The target is an RNA polymerase sigma-70 region 4 domain-containing protein from the FCB group, possibly just one domain of it.

Target sequence: MGKELTDTERAIIQQVILDRWNPLRLNKKIASHFGLTINQVRHIRSKSAFQTEYKRQLAIYQQGCSH

Starting minibinder: SDRELFARVDRAAERLERALDNGDPNWEKYADRFLALMRRLHKRFGLPKLWDKHKKEIQAEANGISDPSEAAIVFYSRIFSVGNREVLAKALAQ

Structure prediction before any mutation:
Amino acid sequence: MGKELTDTERAIIQQVILDRWNPLRLNKKIASHFGLTINQVRHIRSKSAFQTEYKRQLAIYQQGCSH
Amino acid sequence: SDRELFARVDRAAERLERALDNGDPNWEKYADRFLALMRRLHKRFGLPKLWDKHKKEIQAEANGISDPSEAAIVFYSRIFSVGNREVLAKALAQ
């Protein structure tokens, strides 16, 4: 996608990656931290640009866990 | 391999999150599967006693909640917060 993510959206990606192993209430935690509603968080996370960048960054973390 | 175990953990976490978002009534089975994989990670990285200590405290807290759905949410929310960031940090340092 050619669209850029906002700084907030990039920070949400980092939060999702760091907390991916505690998925219960994750959207509520993100919403509270960034001053958003849970539905706004769901919308941001459903965006194609967000999903593409999230998958790219997650793959880097998964490669870094290898020994 | 560690890479394969982490990938399985990540998939189980994603399945659990999706089940919760979709209102899947069987979400607890996904939570139990994820918990079993997290136990394997804790054992591999030297943290099994941390889980055992906190599990007893968390179970006692959940047992005091009368609504079974809320008791389950509290139990899994608390158990997944125990040491997961520490395990991730140790795994990434290797």

All structures and outcomes here are computed by comparing predicted interfaces, and none is measured.

Step 1. What do L20Y, in the binder's helix 1, and L88Q, in helix 5, do to the starting design?

Result: Predicted binding is much stronger, and both mutations are carried forward. The starting design cannot be placed reliably on the target. Now Y20 rests against target L24, while Q88 touches target W21 and hydrogen bonds to target R20, Y61 and the L18 backbone. Leucine's side chain cannot form such bonds, so glutamine may help fix the orientation, though neither mutation is tested alone.

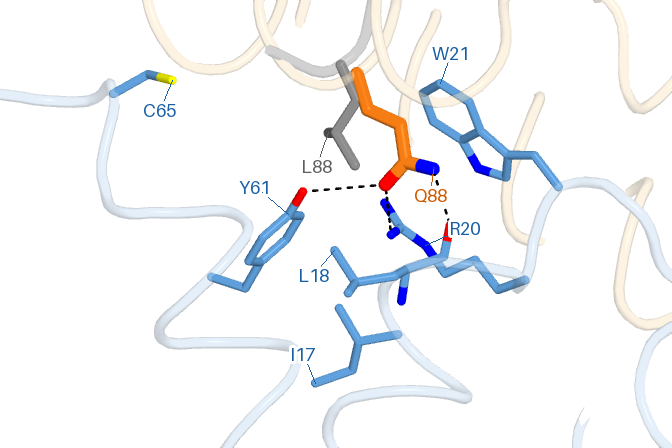
L88Q near target L18, R20, W21 and Y61, with the old side chain gray, the new one orange and target residues blue. The close-ups each come from a single predicted structure, whose polar contacts are dashed; only those that persist from model to model count as bonds in the text.

Step 2. How do F6L in helix 1 and M38I in helix 2 compare with the best design so far?

Result: Computed binding is about the same, and neither is kept. Both positions touch target W21 before and after, suggesting that its indole ring accepts more than one hydrophobic shape here.

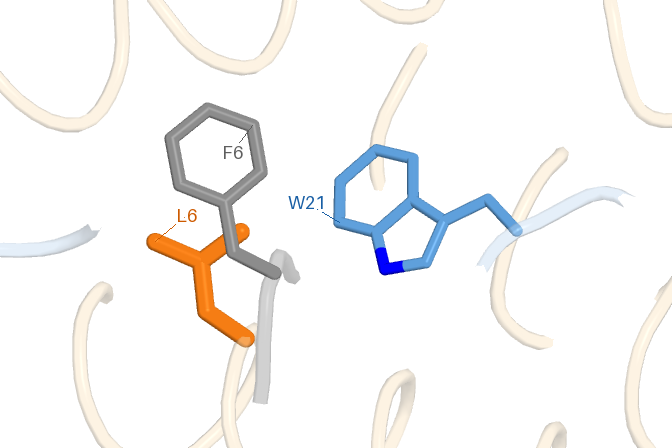
F6L beside target W21.

Step 3. What follows from F6M together with R78E in helix 4?

Result: The modelled interface improves, and both mutations join the best design so far. Binder R78 sits close to target R25, positive against positive, whereas E78 forms a salt bridge with it. M6 preserves the contact with target W21, and binder D21 gains a hydrogen bond to target N27. Relieving repulsion is a plausible explanation, but methionine may also contribute.

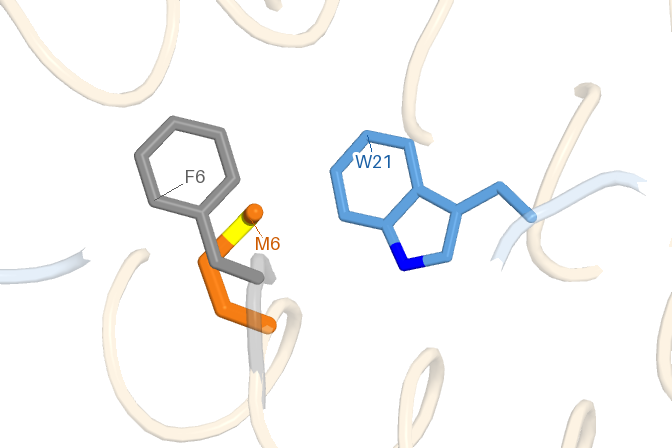
F6M beside target W21.

Step 4. How does the binder fare with D2S in helix 1 and F34W in helix 2?

Result: It underperforms badly in silico, and the pair is dropped. Position 2 has no consistent partner either way. Binder F34 lies against target W21 and P23, which the larger tryptophan only grazes, and binder N84 loses its hydrogen bond to the target W21 backbone. The extra bulk may keep this loop from seating properly.

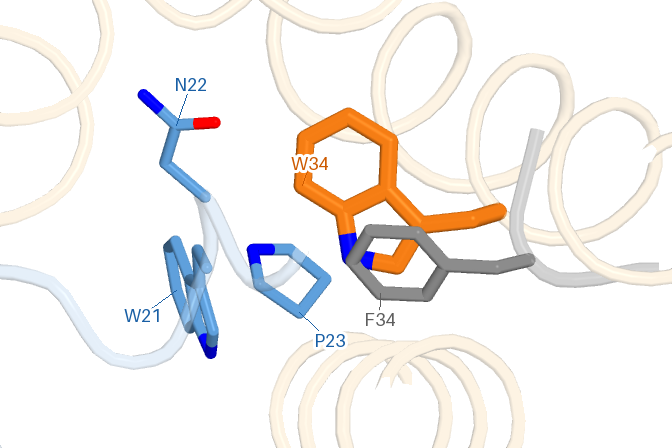
F34W with target W21, N22 and P23.

Step 5. What happens with D10F in helix 1 and F34L?

Result: Predicted binding is far weaker, so neither stays. The binder no longer has a reliable placement. Binder D10 supplies a salt bridge to target R20 and hydrogen bonds to target W21 and Q62, which phenylalanine cannot reproduce. Leucine at 34 also removes a ring beside target W21 and P23. Either loss could be responsible.

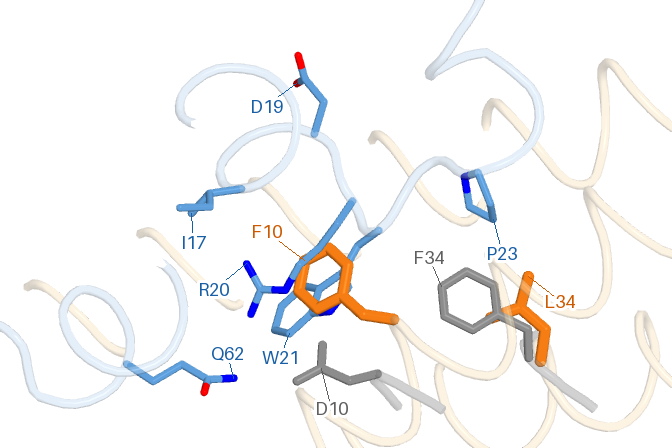
D10F and F34L laid onto the earlier pose, near target R20, W21, P23 and Q62.

Step 6. What is the effect of E17N in helix 1 with F80H in helix 4?

Result: The pair is computed to be strongly unfavorable and is discarded. Binder N17 hydrogen bonds to target R45 and the P23 backbone, but lacks the charge for E17's salt bridge with R45. At 80, a phenyl ring against target N22 and L24 becomes a more polar ring against P23 and L24. Losing charge pairing and hydrophobic cover probably outweighs the new bonds.

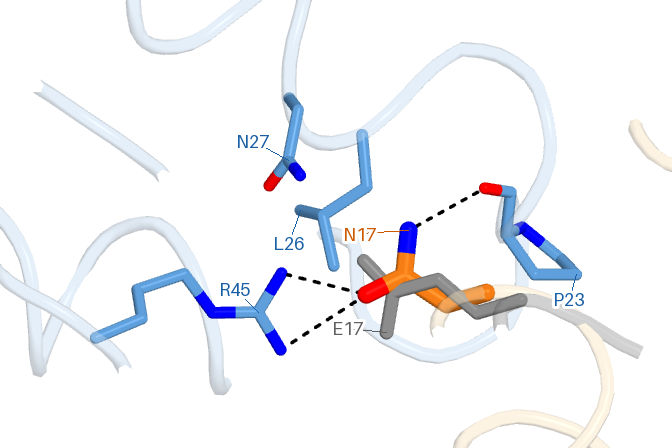
E17N with target P23 and R45.

Step 7. Where do S81L in helix 4 and N84F in helix 5 lead?

Result: Computed binding goes down, and both are set aside. Binder S81 and N84 give up hydrogen bonds to target N22 and the W21 backbone, respectively. Instead, L81 touches target L18, D19 and W21, and F84 touches W21. The binder shifts, and its W27 and S77 leave target L24, so the added hydrophobic bulk seems to come at the expense of the earlier fit.

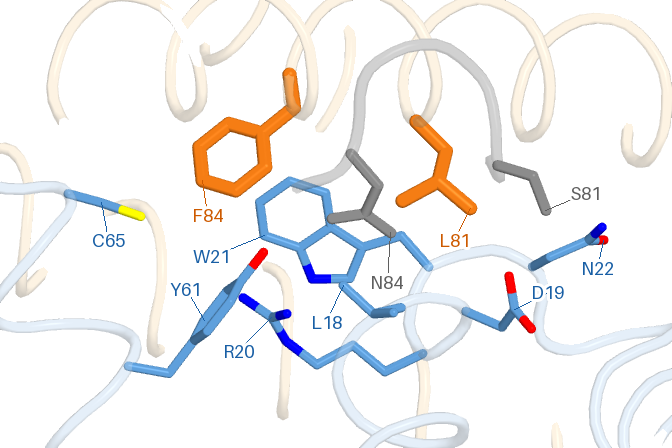
S81L and N84F near target L18, D19, W21 and N22, with the old binder laid onto the new pose.

Step 8. What comes of the reversal E78R, combined with N84R?

Result: The modelled interface holds level, and the best design so far stands. Binder position 78 loses its salt bridge to target R25, but binder E70 forms one instead, which may compensate. R84 still touches target W21, without the backbone hydrogen bond. Neither original interaction appears indispensable in this combination.

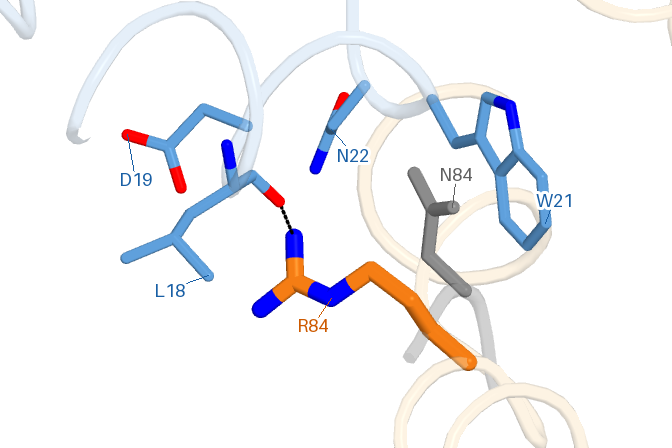
N84R near target W21 and N22.

Step 9. How does the design respond to F80L with L92V in helix 5?

Result: The modelled interface deteriorates sharply, and neither mutation is retained. Binder L80 still meets target N22 but no longer reaches L24. The shorter V92 trades target Y61 and Q62 for C65, and binder Q88 loses its hydrogen bond to target R20. Smaller side chains probably leave both patches less well covered.

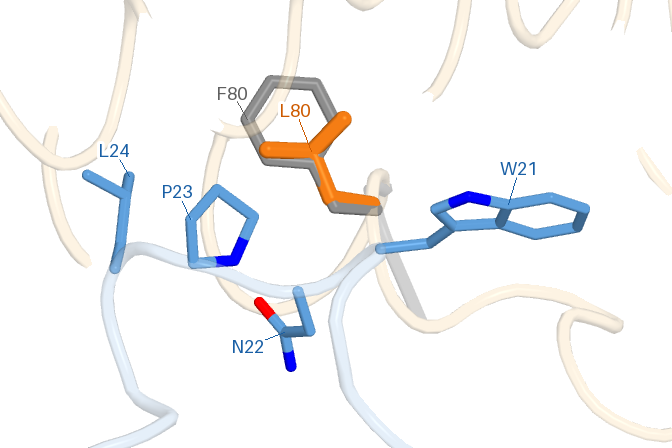
F80L with target N22, P23 and L24.

Step 10. What do A13F and Y20L, both in helix 1, bring?

Result: Computed binding drops steeply, and the pair is rejected. As at the start, the design has leucine at 20 and no dependable placement, hinting that tyrosine against target L24 matters. However, binder A13 already brushes target R20 and P23, so a phenyl ring there could simply crowd the loop.

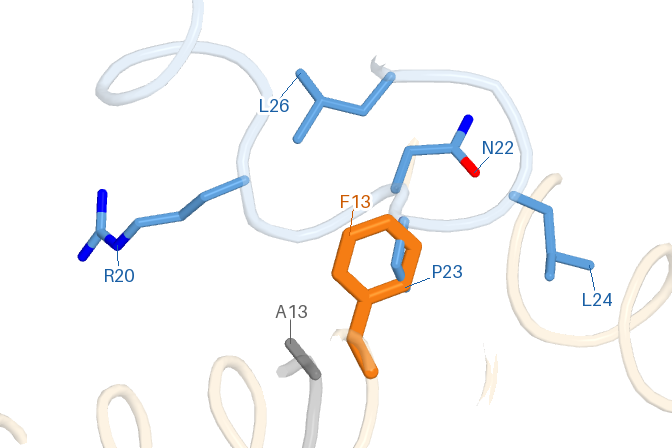
A13F laid onto the earlier pose, near target R20, P23 and L24.

Step 11. What about E17D with V87I in helix 5?

Result: Predicted binding is weaker, so the best design so far is unchanged. Binder D17 keeps the contact with target P23 and the salt bridge to R45, and I87 meets target W21 more fully than valine does. Those contacts do not explain the decline, although the loss of a salt bridge between binder R85 and target D19 may contribute.

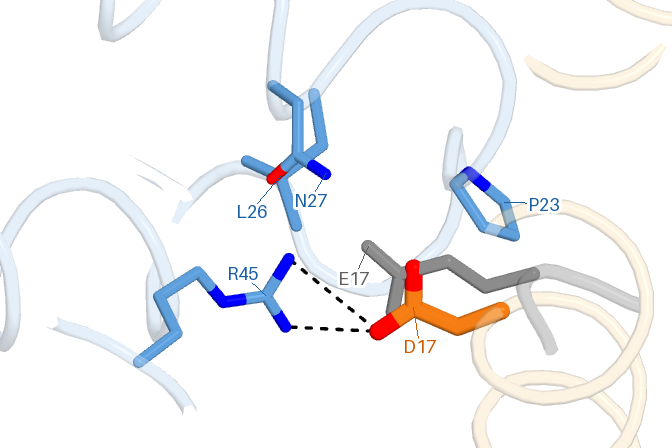
E17D with target P23 and R45.

Step 12. What changes with A7R in helix 1 and A91Y in helix 5?

Result: This variant outperforms the best design so far in silico and replaces it. Neither alanine has a lasting target contact. Binder Y91 now lies against target Q62 and G64 and hydrogen bonds to the Q62 backbone, while R7 only skims Q62. Binder S77 and N84 each lose a hydrogen bond, but M6, F80 and V87 gain contacts. Tyrosine's reach toward the end of the target helix is the likelier cause, though it is not isolated.

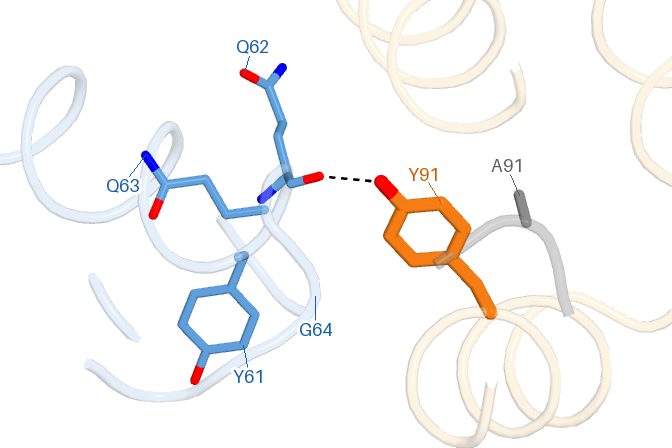
A91Y with target Y61, Q62, Q63 and G64.

Step 13. On this background, what do F34W and N84M do?

Result: They are computed to be highly unfavorable and are not adopted. Binder W34 still touches target W21 and P23, and M84 still touches W21, so the local contacts offer little explanation. Farther away, binder Y91 exchanges target Q62 for C65 and L92 loses target G64, suggesting that helix 5 sits less well.

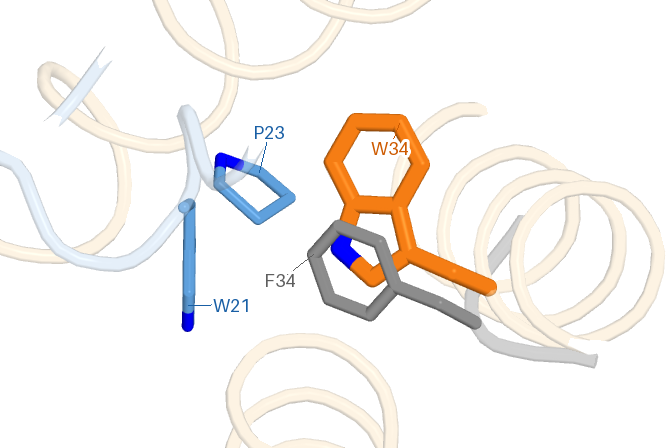
F34W with target W21 and P23.

Step 14. How does D2S fare alongside F45L in helix 2?

Result: The modelled interface deteriorates, and both are left behind. Neither position engages the target consistently beforehand. Now binder S2 touches target C65 and L45 grazes it, but binder Y91 loses its bond to the target Q62 backbone and Q88 leaves target W21. Contacts near the target's tail appear to be a poor exchange.

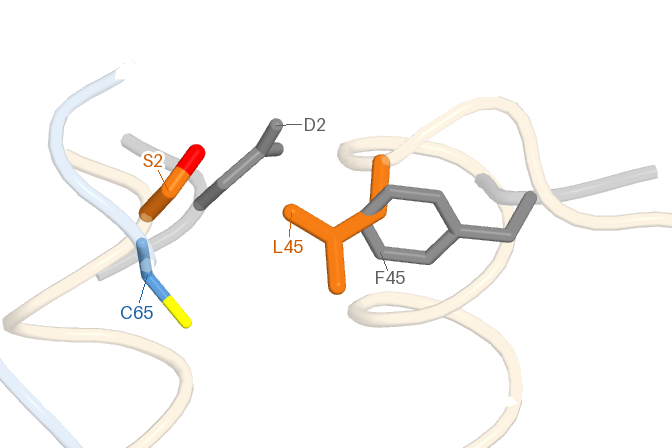
D2S and F45L near target C65.

Step 15. What is the outcome of L50Y in helix 3 with N84M?

Result: Predicted binding weakens, and the pair is not kept. Binder position 50 has no regular target partner as either residue, and M84 remains against target W21. As in step 13, binder Y91 moves from target Q62 to C65, here also transferring its backbone hydrogen bond. The shared N84M is a suspect, though never tested alone.

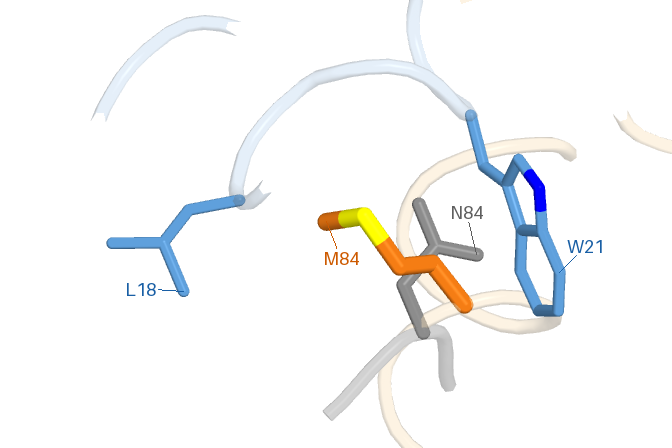
N84M near target L18 and W21.

Step 16. What does F34W do when paired with I73V in helix 4?

Result: Computed binding goes down by a wide margin, and neither is carried forward. Binder W34 keeps target P23 but loses W21. V73 meets target L24 more fully, yet binder W27 loses that same partner. F34W now accompanies a large decline with three different companions, suggesting that tryptophan fits this site poorly.

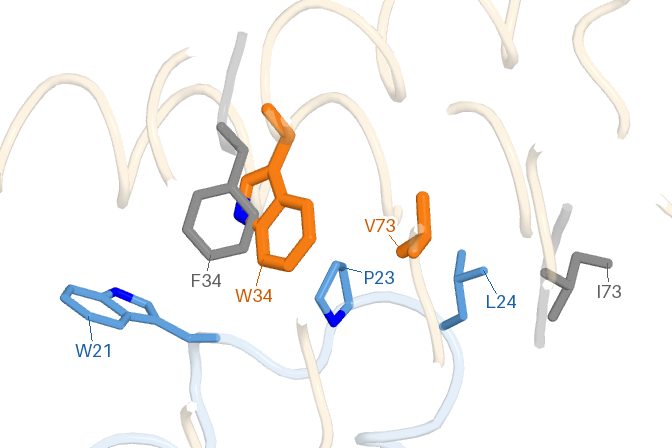
F34W and I73V with target W21, P23 and L24.

The best design overall comes from step 12. It carries F6M, A7R, L20Y, R78E, L88Q and A91Y, and its predicted binding is far stronger than at the start, with a confidently modelled interface.

Final sequence: SDRELMRRVDRAAERLERAYDNGDPNWEKYADRFLALMRRLHKRFGLPKLWDKHKKEIQAEANGISDPSEAAIVFYSEIFSVGNREVQAKYLAQ

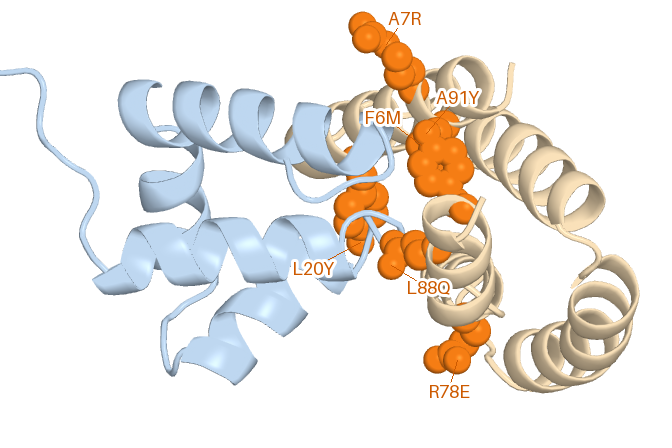
The final complex, with the target pale blue, the binder pale orange and side chains that differ from the start as orange spheres.

The predictions favor a binder that encloses the target loop from R20 to L24. Target W21 is surrounded by hydrophobic binder M6, V9, F34, M38, L41 and V87, together with polar N84 and Q88. Target P23 and L24 are covered by binder L16, Y20, W27, F34 and F80, with phenylalanine preferred among the residues tried at 34 and 80.

Around this core, the predictions favor acids facing the target's arginines: binder D10 for R20, E17 for R45 and, less strictly, E78 for R25. A small hydrogen-bonding residue at binder 81 suits target N22, and binder Y91 and L92 extend the interface to target Q62 and G64.

Because mutations come in pairs, the cautions are inferences. The predictions argue against resizing binder F34, making F80 smaller or more polar, removing the acids at 10 and 17, placing hydrophobic bulk at 13, 81 or 84, and trading contact with target Q62 for C65.